Biochemist: A tyrosine on one of the target's helices lies against a tyrosine of the binder. What are these proteins?

Target: MECFEKNTLYGLFMKVIRLHYLKLYEYLEGLNIYPGQPPILFSLYKEDGQSQKDLAKRLNLKPATLTVMLGRIEKAGYIIRKQDDRDQRVQRVYLTDKGRKTCEILKEVISRIEGECFKDFSEHEKEILEDLLLKMSRNLENN

Starting binder: SSASSESIEKFKERLADFLDMAEEIDDKSVIYGFAFDLFAYAEALGITAEQLKELLKEAAEEAGEEISDDKKLKSAKLFLEAVLEFQRQFFDQ

Predicted complex (target, then binder):
Amino acid sequence: MECFEKNTLYGLFMKVIRLHYLKLYEYLEGLNIYPGQPPILFSLYKEDGQSQKDLAKRLNLKPATLTVMLGRIEKAGYIIRKQDDRDQRVQRVYLTDKGRKTCEILKEVISRIEGECFKDFSEHEKEILEDLLLKMSRNLENN
Amino acid sequence: SSASSESIEKFKERLADFLDMAEEIDDKSVIYGFAFDLFAYAEALGITAEQLKELLKEAAEEAGEEISDDKKLKSAKLFLEAVLEFQRQFFDQ
């Protein structure tokens, strides 16, 4: 049984996550960003032309799930899919100019949220928080 | 006060798109992640918890009335259950 109380340590962690998303959508107003698009777009922004198989593996998604999501992202004009020149059974995914520009806007928005989030933090406070967040991450990953 | 009609239409479009995806995706962790995003989007648009509850109820009724108890509705039903659970945890202050 899981309980989210506002004044617990875990409750405060969940509140920060919620506020992050509220800020994200506030700054993305006017952009047509749908659920599931950002992780796929950022992966391609980092390494364009990935096979659908490699992209699914990298994002920890079932191939069928990625196929559905790519269809909607392609219809929105952010990507194109193209058969590999050497193996026609392999589909490769590329960002369009619109997709790349959208990634650049998303990066700028996330950078702004980061600056606001850590306003008035000392470097020492950031180092402590980093260590604590890594510890939490390891605990959740190992179980 | 209530969210504008423009905001409600934006949300309905995203909800419809999510429901279409949910019919084709059987991965619960992905569906729950999308539900979380949808809740955050509703709140960003100024959609109140009561408005959201009505919009989700309307969508569930439309899905249930047009489609028999089969696999197509499984993901939509799981989405609505996840949405109600997240609503209770995130909007219930």

Structural biologist: The target is YusO, a putative HTH-type transcriptional regulator from Clostridia, and its partner is a 93-residue helical minibinder. All structures and binding effects here are model predictions, so experiments might show something different. The target tyrosine is Tyr25, which lies with Arg18, Tyr21 and Leu22 along binder helix 2. Binder helix 1 and the following loop meet another target patch, around Lys62, Thr65, Val68 and Arg72.

Biochemist: Call the best design so far the reference, with each candidate built from it and compared against it. What does D27N/Q93S do?

Structural biologist: Predicted affinity is about the same, so the reference stays. Binder loop residue Asp27 only grazes target Lys62 and Thr65, and asparagine makes no lasting contact. At the binder's tail, serine brushes target Lys6 just as glutamine does.

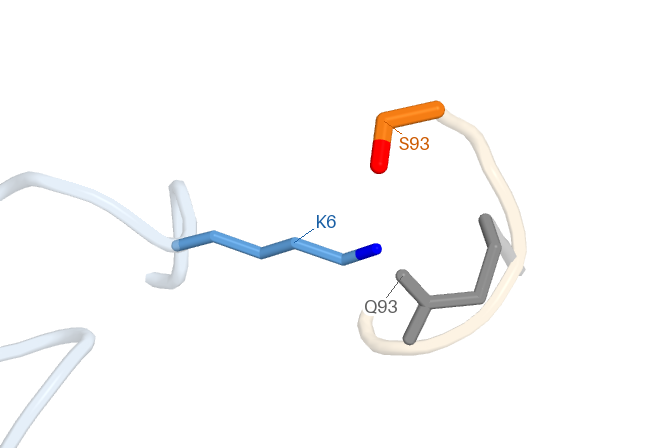
Q93S beside target Lys6, with the old side chain gray, the new one orange and target residues blue. Dashes in these pictures mark polar contacts in a single prediction; the text counts only contacts that most of the models share.

Biochemist: And D20M/I25V?

Structural biologist: That candidate is predicted to bind more weakly. In the reference, Asp20 on binder helix 1 rests against target Arg72, and loop residue Ile25 covers target Thr65 and Val68. Losing a complementary charge or shortening a hydrophobic side chain could hurt, but the new complex is too uncertain to tell.

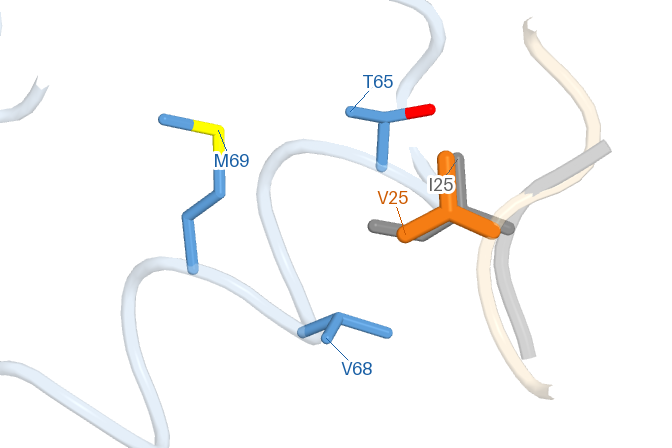
I25V with target Thr65, Val68 and Met69.

Biochemist: What about F34I/A40W, on helix 2?

Structural biologist: Computed binding hardly moves, and neither substitution is kept. Binder Phe34 lies against target Pro35 and Met69, while isoleucine only skims Pro35. Tryptophan retains alanine's contacts with target Tyr21 and Tyr25 and adds Arg18. A loss and a gain may be cancelling.

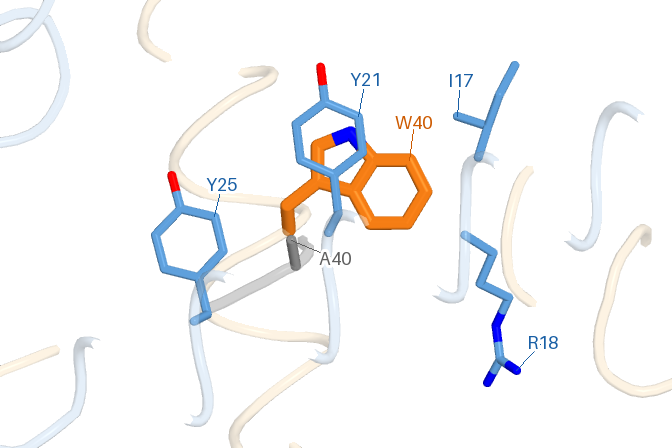
A40W with target Ile17, Arg18, Tyr21 and Tyr25.

Biochemist: How does E43A/Q89N fare?

Structural biologist: Predicted affinity is essentially unchanged, so the reference stands. Alanine removes the salt bridge from binder Glu43 to target Arg18 and most contact with Leu22. On binder helix 4, the shorter asparagine loses target Phe4. Those interactions seem dispensable in this design.

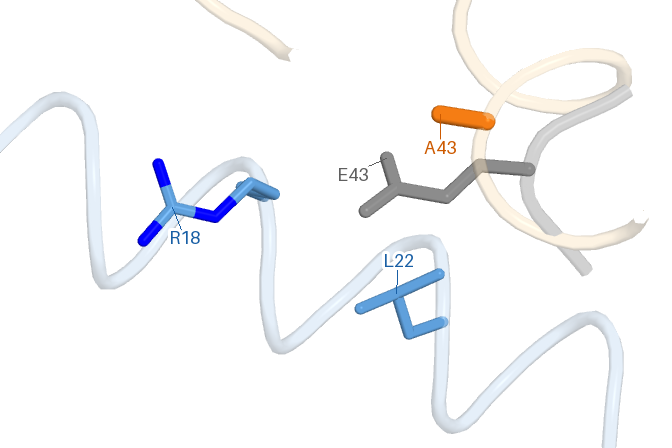
E43A with target Arg18 and Leu22.

Biochemist: What is the effect of D20W/F34W?

Structural biologist: Predicted affinity is lower. In the reference, binder Asp20 touches target Arg72, and binder Phe34 touches target Pro35 and Met69. The tryptophans may be too bulky there, but the binder cannot be placed reliably, so their contacts are unknown.

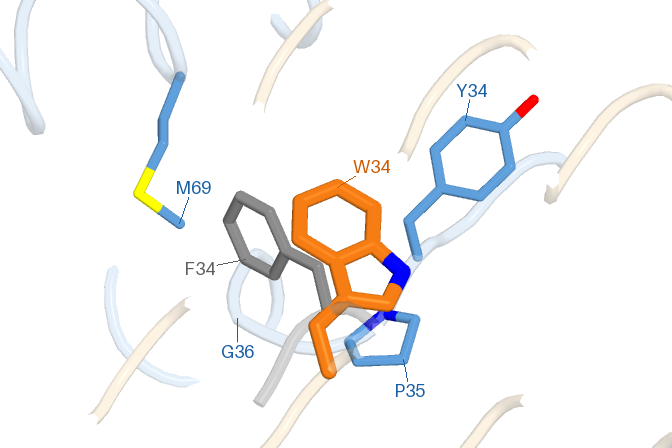
F34W with target Tyr34, Pro35, Gly36 and Met69.

Biochemist: What happens with D26E/A44E?

Structural biologist: Computed binding stays level, so the starting design is still the reference. The salt bridge from binder loop residue Asp26 to target Lys62 disappears despite the conserved charge. Binder Glu44 meets target Tyr25 more fully than alanine does, but sits near the similarly charged target Glu29, which may offset that packing.

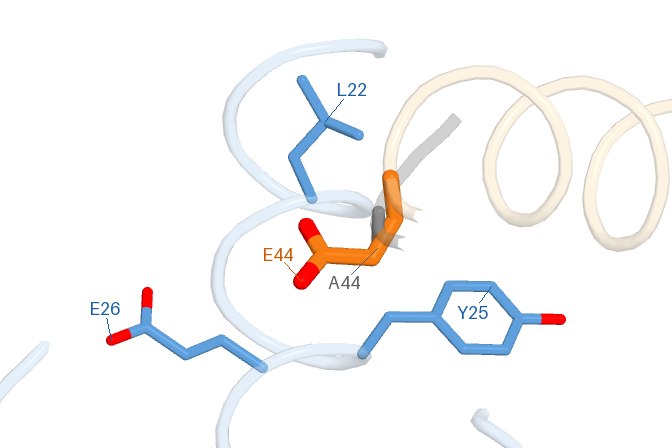
A44E with target Leu22, Tyr25 and Glu26.

Biochemist: What about A40V/A42G?

Structural biologist: It is predicted to bind much more tightly and becomes the reference. Binder Val40 keeps target Tyr21 and Tyr25 and also reaches Leu22, while position 42 has no stable target contact before or after. Nearby, binder Phe36 gains target Arg18. A compact, branched side chain plausibly fills this hydrophobic patch better, though the substitutions' contributions cannot be separated.

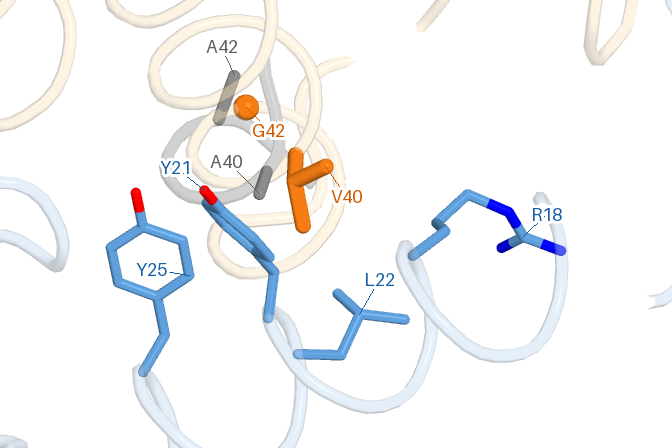
A40V/A42G with target Arg18, Tyr21, Leu22 and Tyr25.

Biochemist: And D27E/D37R?

Structural biologist: Computed binding goes up, and both are carried forward. Where binder Asp27 only brushes target Lys62, the longer glutamate lies against it and hydrogen bonds to its backbone and to Thr65. On binder helix 2, Arg37 keeps aspartate's contact with target Tyr21 and its backbone hydrogen bond to Tyr25. It trades target Pro35 and a side-chain bond to Tyr25 for hydrogen bonds to Gln37 and the Gly36 backbone. Extra polar reach may help at either position.

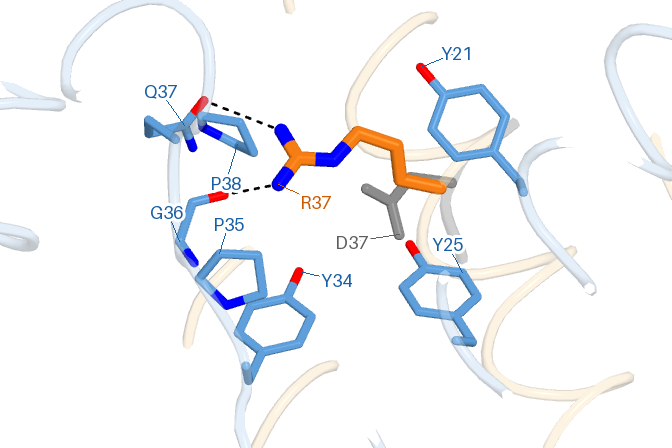
D37R with target Tyr21, Tyr25, Pro35, Gly36 and Gln37.

Biochemist: What does R37Y/Y41M do?

Structural biologist: Predicted affinity is lower. Binder Tyr37 settles against target Tyr25, Tyr34 and Pro35, giving up arginine's hydrogen bonds. Methionine at 41 still touches target Tyr25, so the lost polar contacts are a plausible cause. Binder Asp20 also loses its salt bridge to target Arg72.

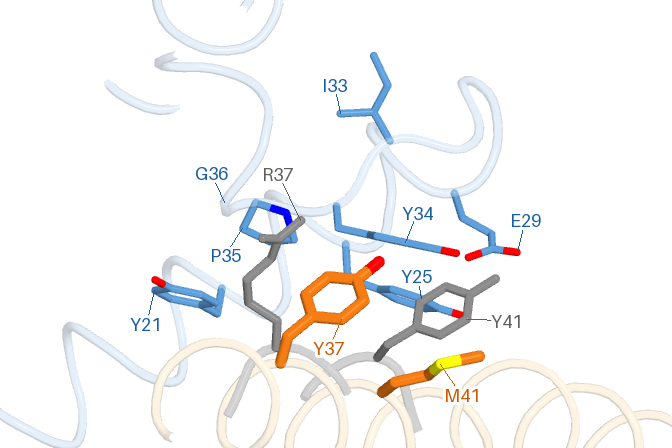
R37Y/Y41M with target Tyr21, Tyr25, Tyr34 and Pro35.

Biochemist: How about E50D/Q89F?

Structural biologist: There is no appreciable change in computed binding, so the reference remains. Position 50, on binder helix 3, makes no sustained target contact with either acid. Phenylalanine at 89 keeps target Phe4 and adds Met14, a reasonable hydrophobic match that brings no evident benefit.

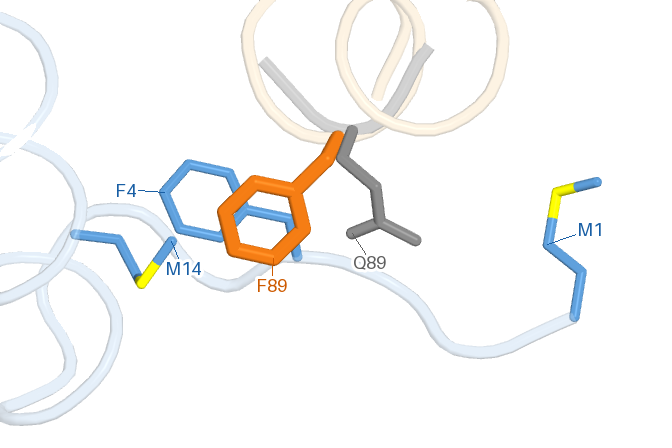
Q89F with target Met1, Phe4 and Met14.

Biochemist: And I25M/E27L, in the loop?

Structural biologist: This candidate is predicted to bind much more weakly. Leucine cannot make binder Glu27's side-chain hydrogen bonds to target Lys62 and Thr65, and flexible methionine may fit target Thr65 and Val68 less well than isoleucine. That is inference, since no dependable arrangement of the complex emerges.

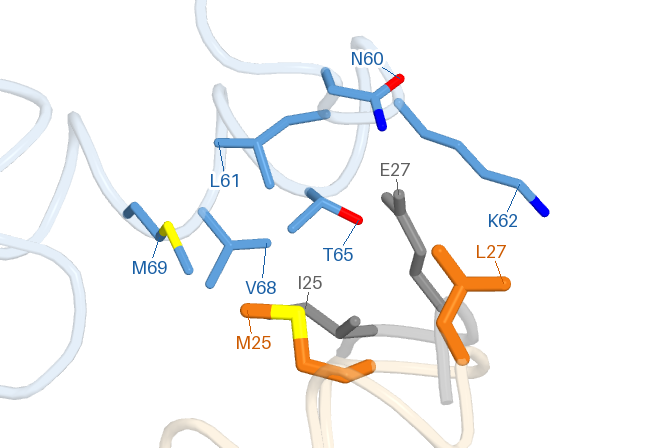
I25M/E27L with target Lys62, Thr65, Val68 and Met69.

Biochemist: What comes of F34Q/R37I?

Structural biologist: Computed binding goes down. Glutamine only grazes target Met69, where binder Phe34 offers a broad nonpolar face. Isoleucine preserves contact with target Tyr21 and the backbone bond to Tyr25, but its side chain cannot hydrogen bond to Gly36 or Gln37. Either loss could matter.

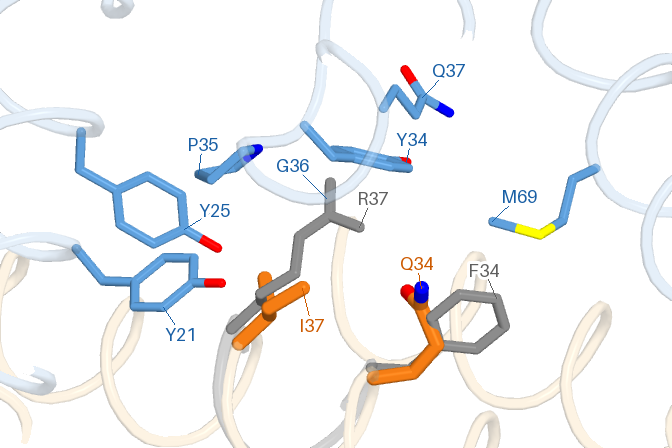
F34Q/R37I with target Tyr21, Tyr25, Gly36, Gln37 and Met69.

Biochemist: What about M21Y/E24K, on helix 1?

Structural biologist: Predicted affinity is far lower. The local contacts don't explain it: tyrosine keeps methionine's contacts with target Val68, Met69 and Arg72, even adding a hydrogen bond to Arg72, and lysine still touches Val68. Reversing a negative charge near this basic patch may be unfavorable, and binder Asp26 does lose its salt bridge to target Lys62.

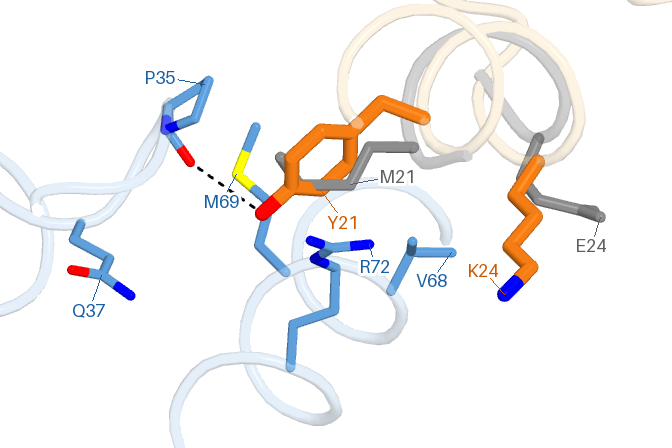
M21Y/E24K with target Val68, Met69 and Arg72.

Biochemist: How does R37K/E43F compare?

Structural biologist: Computed binding goes down sharply. Lysine keeps arginine's charge but none of its steady contacts, suggesting that charge alone is insufficient. Phenylalanine leans on target Arg18 in place of glutamate's salt bridge and loses Leu22. The whole binder also shifts, so the cause is hard to localize.

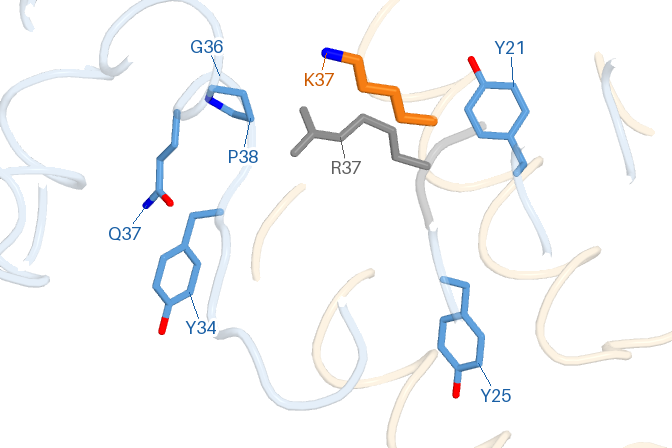
R37K with target Tyr21, Tyr25, Gly36 and Gln37.

Biochemist: And I25T/A44H?

Structural biologist: Predicted affinity is much lower. The smaller, more polar threonine loses target Val68 and scarcely reaches Thr65, while histidine touches target Tyr25 as alanine does. Binder Arg37 also loses its bonds to target Gly36 and Gln37. Poorer loop packing is a likely contributor, though histidine may share responsibility.

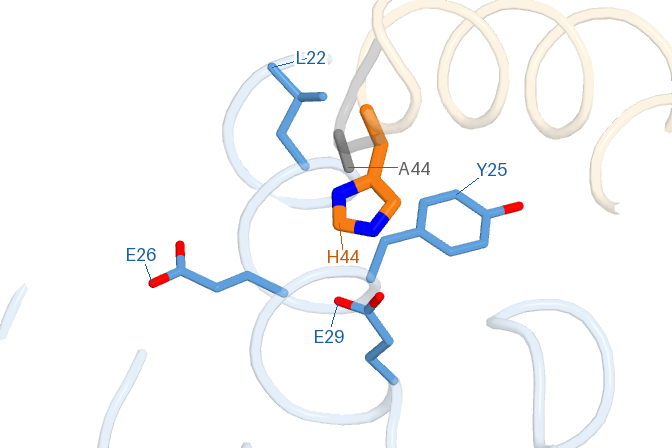
A44H with target Leu22, Tyr25, Glu26 and Glu29.

Biochemist: What does V40G/Q89N do?

Structural biologist: It is predicted to bind far more weakly. Binder Val40 nestles among target Arg18, Tyr21, Leu22 and Tyr25, whereas glycine just brushes the latter two. Asparagine loses target Phe4, and the binder moves. Since Q89N also appears in an earlier, neutral candidate, losing valine is the likelier cause.

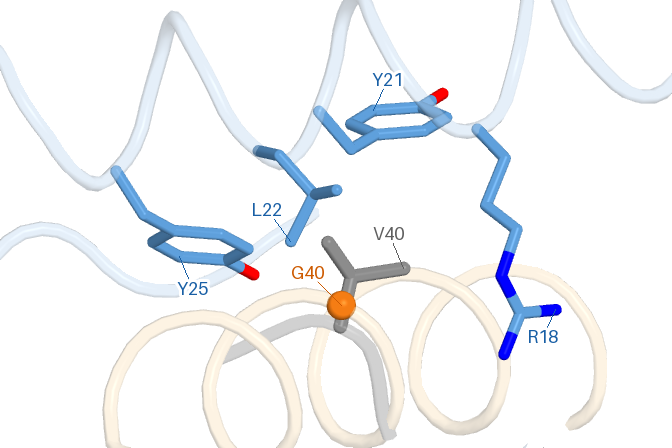
V40G with target Arg18, Tyr21, Leu22 and Tyr25.

Biochemist: Which design is best overall?

Structural biologist: The one carrying D27E/D37R/A40V/A42G, which is predicted to bind much more tightly than the start and has a confidently modelled interface.

Final binder: SSASSESIEKFKERLADFLDMAEEIDEKSVIYGFAFRLFVYGEALGITAEQLKELLKEAAEEAGEEISDDKKLKSAKLFLEAVLEFQRQFFDQ

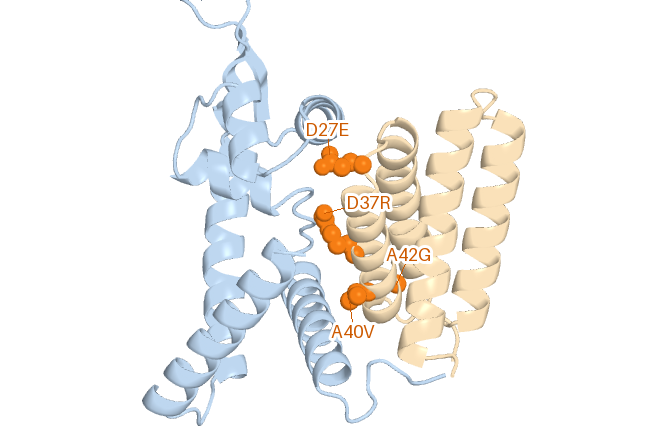
The final complex, with the target pale blue, the binder pale orange and side chains that differ from the start as orange spheres.

Biochemist: So what does this target want from a binder?

Structural biologist: The predictions favor a compact hydrophobic residue, valine, at binder position 40 against target Tyr21, Leu22 and Tyr25, with arginine at 37 reaching target Gly36 and Gln37. In the binder loop, they favor isoleucine at 25 over target Thr65 and Val68, and glutamate at 27 for hydrogen bonds to target Lys62 and Thr65. Binder Met21 and Phe34 supply nonpolar cover for target Met69, while the acids at binder positions 20, 24 and 26 suit that basic neighborhood.

They disfavor candidates that strip the side chain from binder position 40, replace Ile25 or Arg37 even with similar residues, or add bulk and positive charge at 21 and 24. Binder positions 50, 89 and 93 look tolerant. Because the substitutions come in pairs, each single-position preference remains an inference.